# Substitutions in a minibinder against a putative 3-methyladenine DNA glycosylase

The target is a putative 3-methyladenine DNA glycosylase from Bacteroidota.

Target sequence: MNQNRLKADFYQRDVLLVAPDLLGKQLVRVLPNGIKLNHLITEVEAYKGIDDLACHASKGKTERNKVMFMQGGLVYVYLIYGMYWMLNVVTSVEGVPEAVLIRGITDYSGPGRLTKHLQIDKSFYAENLMESSRIWIEDIGFSPEFTTTPRIGVDYAGSYWANIPWRFIVE

Starting minibinder: MTKEEMRKEVVRILREYIETGEDKKAFKERLLELFKGFELEDIDEMRESLTKEQSKAHHEILQ

The two are predicted to dock like this:
Amino acid sequence: MNQNRLKADFYQRDVLLVAPDLLGKQLVRVLPNGIKLNHLITEVEAYKGIDDLACHASKGKTERNKVMFMQGGLVYVYLIYGMYWMLNVVTSVEGVPEAVLIRGITDYSGPGRLTKHLQIDKSFYAENLMESSRIWIEDIGFSPEFTTTPRIGVDYAGSYWANIPWRFIVE
Amino acid sequence: MTKEEMRKEVVRILREYIETGEDKKAFKERLLELFKGFELEDIDEMRESLTKEQSKAHHEILQ
């Protein structure tokens, strides 16, 4: 493990601090065949807890979303449309259900495209980014400029939450 | 099937669900079958074209 791996103190912060700070970090994936994939994170969305009507936690704790209530630095994955894994990084301290959705990495724009490339599946549920031998995130000293927009596909959450600018995109 | 044809079919299915309010599971199966031929980006683009009522119905069916 190199010394640049992000540690607990990075993840155990408010999701609105963690999300933009993840831009320009290096997402590392070691495949079963030993090939190491390295990509910069280029697009993320923040989902902030019980009050955020776009967040899974707004409906309370479930068996599927219970990792969101655990310590920051754990992976939360879920399947949409029966075929695409969504890769999320849990943030904040235990009991505070917040997470960052990874929507883009270098060369792979789109949350389903990147997880297919990285070969993410259900086995990554609750994977610990601080200790995993197969997936982690590194600080490489790059802090890109970024813009913010509303999150994608959350109109069901009502006007306020659908328009809050919690999608962060490298320029 | 084209992206336009997929979008129109989604709207038709969602209107039917809104009008009947029954058997959410059957509507889910129809939508999932329809999406098998499309990339996630195509589905996301289609979702952005939905009215707020349609978006809410889409979410209710697929959550």

All structures and binding outcomes here are predicted from modeled interfaces, not measured.

## Helix 3 and the binder's C-terminal end

Round 1 combines p.Glu39Ile, p.Leu40Glu and p.Ile43Leu, and is expected to give a weaker binder than the starting design, our initial baseline. In that baseline, Leu40 on binder helix 3 nestles among target Ile80, Tyr81, Tyr84 and Pro111. Putting a charge in such hydrophobic surroundings is probably costly, though the variant has no reliable pose to check.

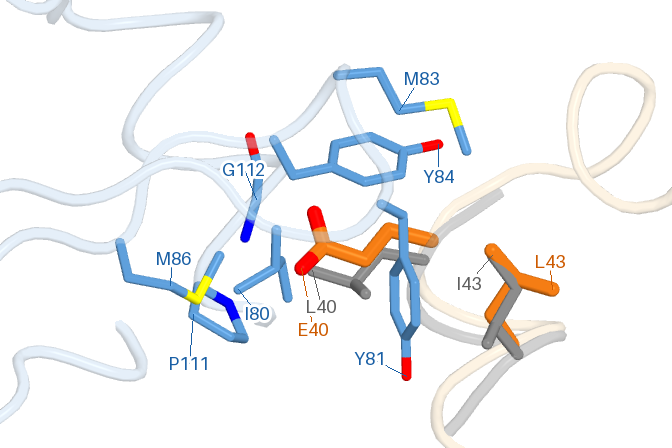
Substitutions p.Leu40Glu and p.Ile43Leu, overlaid on the baseline pose near target Ile80, Tyr81 and Tyr84, with old side chains gray, new ones orange and target residues blue. Throughout, dashed lines are the polar contacts of just the one model drawn; only those that persist from model to model count as bonds in the text.

In round 2, p.Leu40Ser with p.His59Glu is predicted to bind far more weakly. Serine would underfill the leucine's site, while binder helix 4 gives up a histidine that hydrogen-bonds to target Lys59 and leans against Tyr156. The model cannot place this variant with confidence, and either substitution could be responsible.

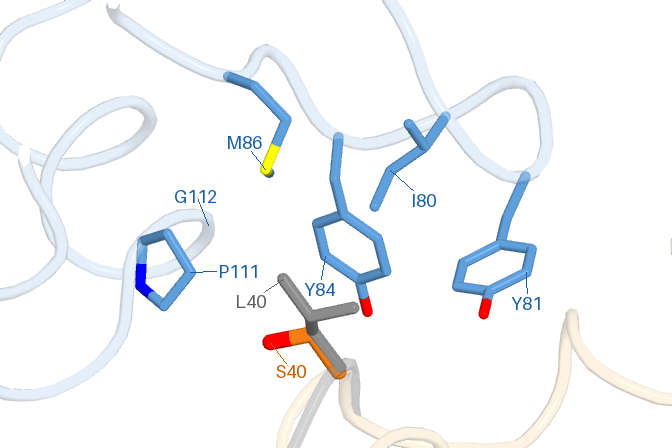
Substitution p.Leu40Ser, overlaid on the baseline pose beside target Ile80, Tyr81, Tyr84 and Pro111.

Round 3 tries p.Leu62Phe alone, which is predicted to be harmless but no real help. Both side chains rest against target Tyr81. Binder His58 gains a hydrogen bond to that tyrosine while binder His59 loses its bond to target Lys59, possibly an even trade. The baseline stays.

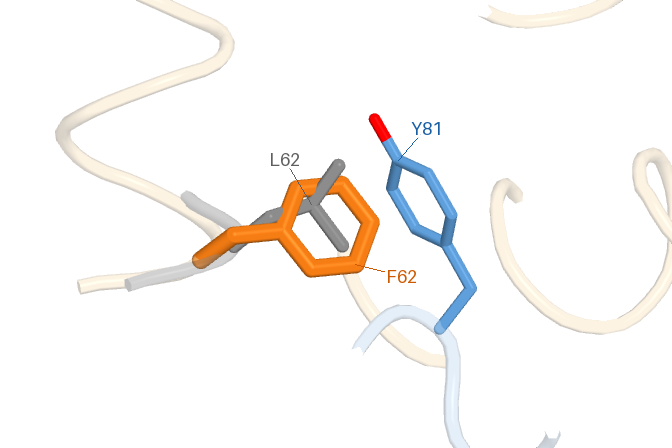
Substitution p.Leu62Phe beside target Tyr81.

The round 4 set, p.Phe38Val, p.Ile43Phe and p.Gln63Trp, is disfavored by the calculation. No dependable pose emerges. A ring at binder position 43 may crowd target Tyr81, and tryptophan replaces the terminal glutamine that hydrogen-bonds to target Lys59. Binder Phe38 bonds to target Tyr84 through the backbone, so valine's effect is harder to judge.

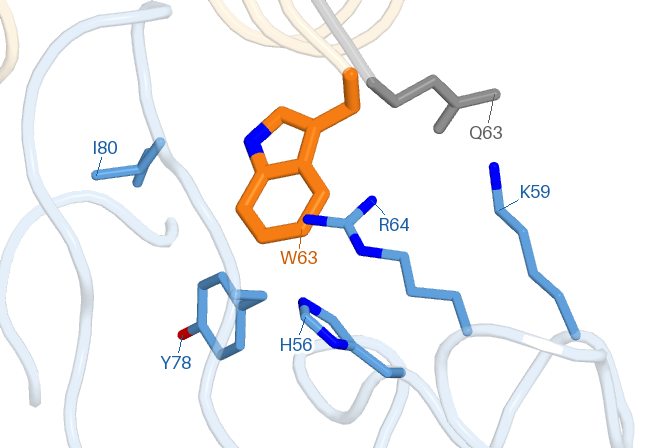
Substitution p.Gln63Trp near target His56, Lys59 and Arg64.

Round 5 pairs p.Ser55Gln with p.His59Phe and yields a poorer predicted binder. Binder Ser55 only grazes target Asp155 and Tyr156. Phenylalanine cannot reproduce the histidine's hydrogen bond to target Lys59, which may matter, but the variant's placement is too uncertain to say.

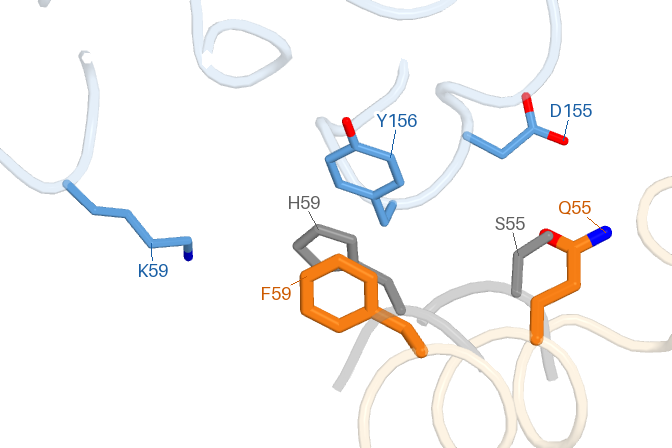
Substitutions p.His59Phe and p.Ser55Gln near target Lys59, Asp155 and Tyr156.

For round 6, p.Glu53Asp plus p.Leu62Phe leaves predicted binding about the same. Neither acid at binder position 53 makes a lasting target contact. Binder Phe62 again meets target Tyr81, and binder His58 again gains a hydrogen bond to it. The starting design remains the baseline.

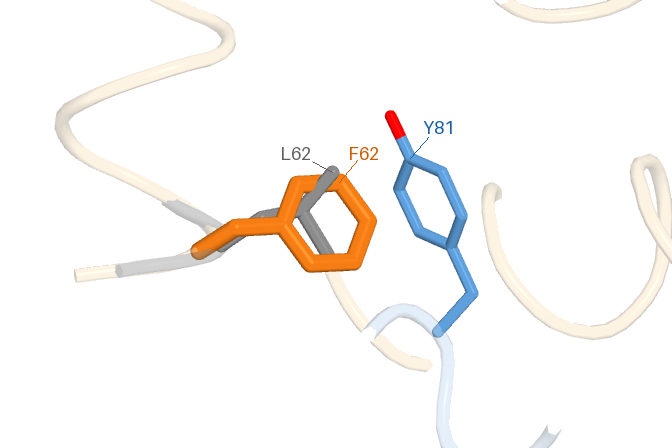
Substitution p.Leu62Phe next to target Tyr81.

## Around the target's Tyr81

Round 7 introduces p.His58Phe, which is predicted to be helpful and becomes the baseline. Old and new rings both lie against target Tyr81 from binder helix 4. Phenylalanine is more hydrophobic and likely cheaper to bury against an aromatic neighbor. As the only substitution, it earns the credit.

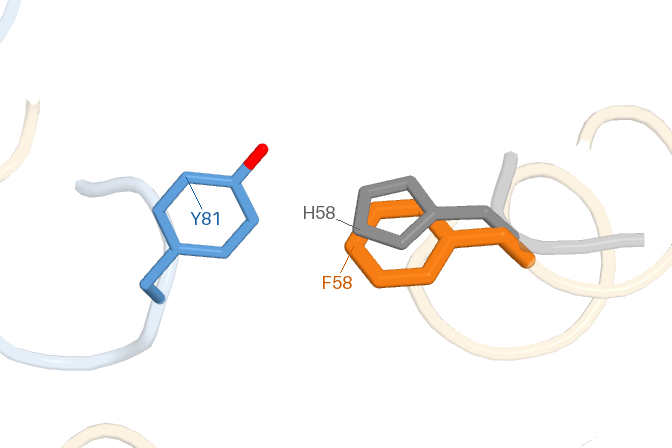
Substitution p.His58Phe beside target Tyr81.

With p.Glu33Gln and p.Arg47Met, round 8 is expected to be a much weaker binder. Binder Glu33 has no persistent target partner, but Arg47 on helix 3 hydrogen-bonds to target Tyr81 and the backbone of Gly153. Methionine cannot donate those bonds, making it the likelier culprit, although no trustworthy pose is available.

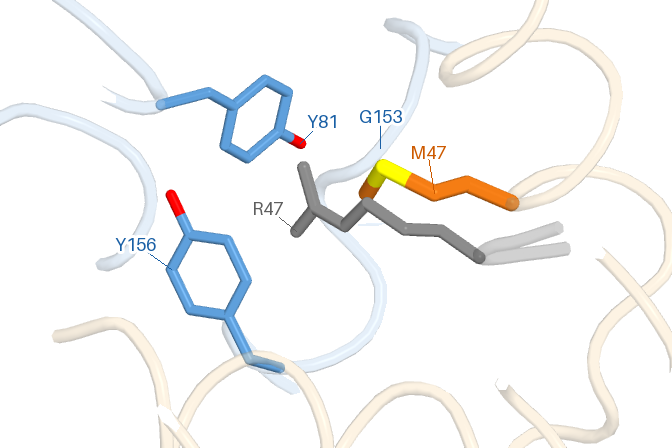
Substitution p.Arg47Met near target Tyr81, Gly153 and Tyr156.

Round 9 repeats p.Glu33Gln and p.Arg47Met and adds p.Glu53Asp; the calculation again strongly disfavors the result. The pose remains unresolved. Binder position 53 makes no regular target contact in the baseline, so shortening it is unlikely to replace the arginine's bonds.

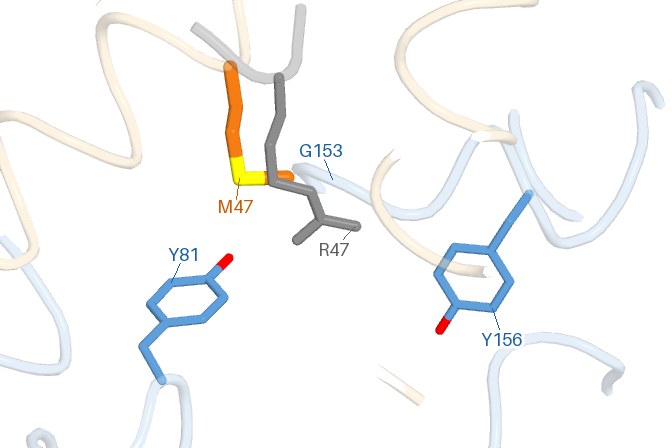
Substitution p.Arg47Met with target Tyr81, Gly153 and Tyr156.

In round 10, p.Leu40Ile together with p.Phe58Tyr is predicted to be very harmful. Both look conservative, and both affect binder residues touching target Tyr81. Isoleucine branches closer to the backbone and may fit the leucine's site badly, while tyrosine adds a hydroxyl that may lack a partner. Without a credible pose, both ideas remain guesses.

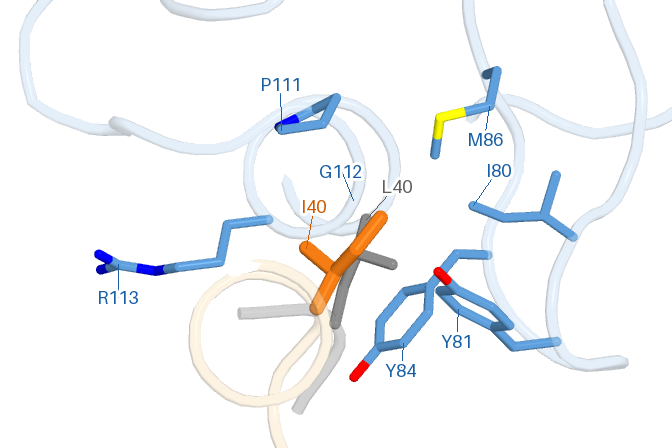
Substitution p.Leu40Ile among target Ile80, Tyr81, Tyr84 and Met86.

## The loop before helix 3 and the flanking helices

Round 11 brings p.Leu32Lys, p.Glu39Asp and p.Ile43Val, a combination predicted to bind more tightly that takes over as the baseline. In the binder's loop, Glu39 only brushes the target, whereas Asp39 forms salt bridges with target Arg113 and Lys116. The smaller Val43 touches target Tyr84 as well as Tyr81. On binder helix 2, Lys32 lies against target Gly82 and Met83, where leucine met Tyr81.

The neighbors adjust too. Binder Phe35 moves from target Tyr81 to Met83 and gains a backbone hydrogen bond to Tyr84, while binder Leu40 loses its own bond to Tyr84 and Arg47 loses its bond to target Gly153. The new charge pairing is a plausible source of the gain, but no substitution is isolated.

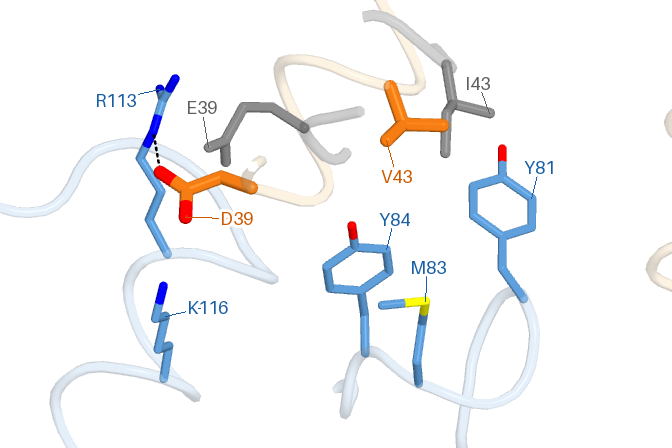
Substitutions p.Ile43Val and p.Glu39Asp near target Tyr81, Tyr84, Arg113 and Lys116.

Round 12, p.Lys56Arg with p.Leu62Phe, makes little difference to the prediction and is not kept. Neither basic residue at binder position 56 consistently reaches the target, and Phe62 simply inherits the leucine's contact with target Tyr81.

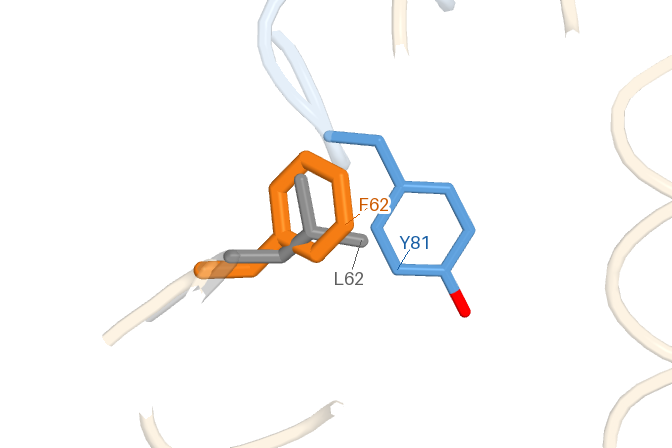
Substitution p.Leu62Phe beside target Tyr81, with the old binder overlaid on the new pose.

Combining p.Lys8Glu, p.Val10Ala and p.Leu62Phe in round 13 gives a better predicted binder, and all three enter the baseline. The contacts do not explain why. Positions 8 and 10 on binder helix 1 stay clear of steady target contact, and binder Phe35 even loses its backbone bond to target Tyr84. Phe62 still touches target Tyr81, as in the earlier neutral rounds, so an indirect effect through the binder's fold or charge is possible.

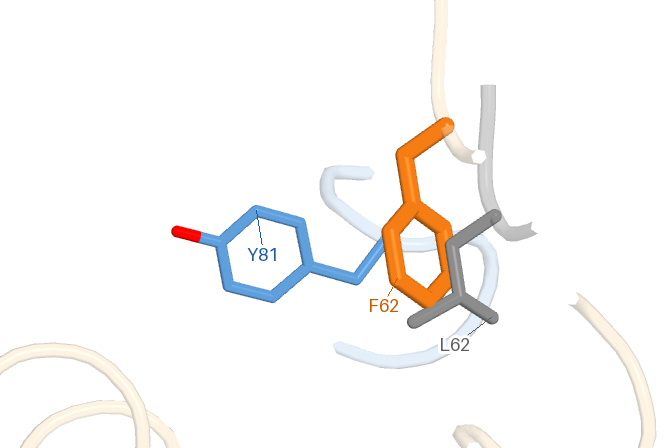
Substitution p.Leu62Phe against target Tyr81.

## Helix 3 between the target's Tyr81 and Arg113

Round 14 applies p.Glu41Val, p.Asp42Leu and p.Arg47Ile, and is heavily disfavored by the calculation. In the baseline, both binder acids form salt bridges with target Arg113, and binder Arg47 hydrogen-bonds to target Tyr81. Hydrocarbon side chains can do neither, which probably explains why no convincing pose is found.

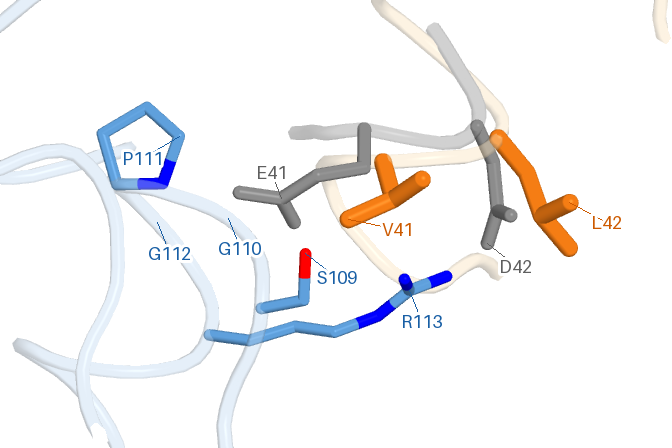
Substitutions p.Glu41Val and p.Asp42Leu, overlaid on the baseline pose near target Gly110, Gly112 and Arg113.

The round 15 pair, p.Val43Ile and p.Phe58Leu, is predicted to bind much more weakly. Binder Ile43 keeps target Tyr81 but loses Tyr84, and Leu58 hardly reaches Tyr81. Binder Asp39 also loses its salt bridge to target Lys116, and binder Lys32 leaves target Met83. New contacts, including a salt bridge from binder Asp44 to target Arg103, apparently fail to compensate.

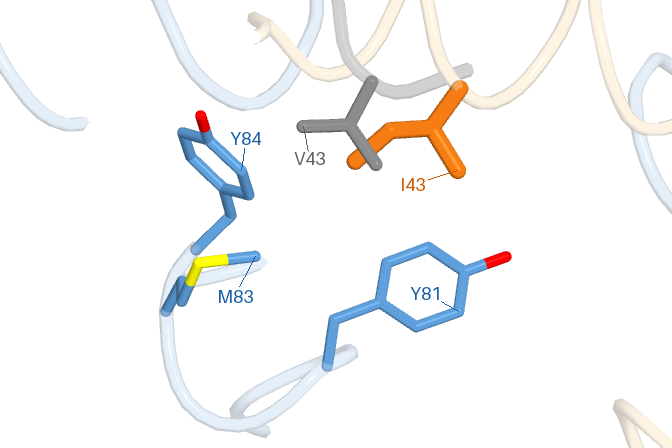
Substitution p.Val43Ile near target Tyr81, Met83 and Tyr84.

Round 16 makes p.Leu40Phe and p.Asp44Glu, and is expected to produce a stronger binder, so it becomes the baseline. Binder Phe40 retains the leucine's contacts with target Ile80, Tyr81, Tyr84, Met86 and Gly112, and adds Pro111. Binder Glu44 hydrogen-bonds to target Tyr81 just as aspartate does. Fuller occupation of the hydrophobic site is the natural inference, though the longer acid may contribute.

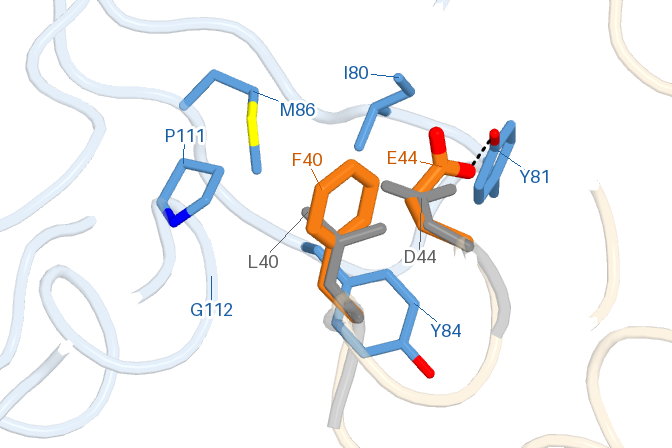
Substitutions p.Leu40Phe and p.Asp44Glu near target Ile80, Tyr81, Tyr84, Met86 and Pro111.

In round 17, p.Glu41Ser alone is predicted to be very harmful. Binder Glu41 hydrogen-bonds to the backbone of target Gly112 and Arg113 and pairs with the arginine's charge, an arrangement well suited to a carboxylate at the start of a target helix. Short, neutral serine only skims target Gly110 and Pro111, and binder Asp42 loses its salt bridge to Arg113 as well. The glutamate stays.

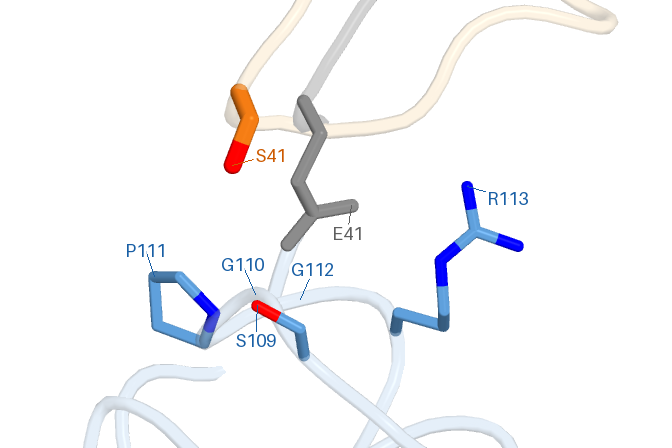
Substitution p.Glu41Ser near target Gly110, Pro111, Gly112 and Arg113.

## The interface as a whole

The best design is the round 16 baseline, a far better predicted binder than the start, with a confidently modeled interface. It carries p.Lys8Glu, p.Val10Ala, p.Leu32Lys, p.Glu39Asp, p.Leu40Phe, p.Ile43Val, p.Asp44Glu, p.His58Phe and p.Leu62Phe.

Final sequence: MTKEEMREEAVRILREYIETGEDKKAFKERLKELFKGFDFEDVEEMRESLTKEQSKAFHEIFQ

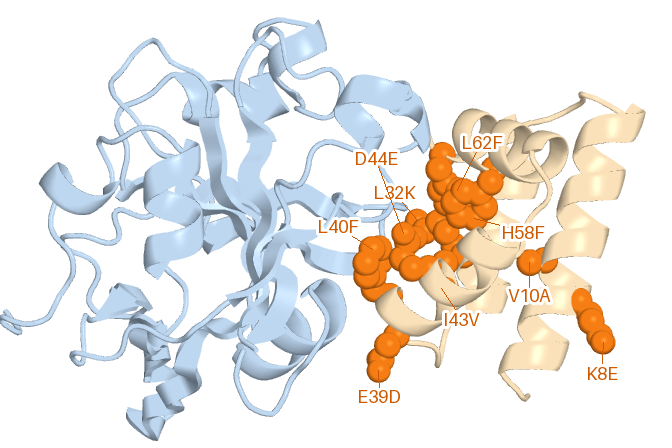
The final complex, with the target pale blue, the binder pale orange and side chains that differ from the start as orange spheres.

The predictions favor a binder that surrounds target Tyr81 and supplies acids to target Arg113 and Lys116. On the hydrophobic side, that means phenylalanine at binder position 58, a large nonpolar residue such as phenylalanine at 40, and compact valine at 43. Leucine and phenylalanine look comparable at 62. Binder Glu44 and Arg47 provide hydrogen bonds to Tyr81, while Lys32 and Phe35 cover target Met83. Among the binder's acids, Glu41 has the clearest support, with Asp39 and Asp42 completing the cluster.

The predictions argue against shrinking binder Glu41 to serine. They also disfavor designs with nonpolar replacements for Arg47 or the acids at 41 and 42, with glutamate, serine or isoleucine at 40, or with leucine or tyrosine at 58, although those warnings all come from combined substitutions.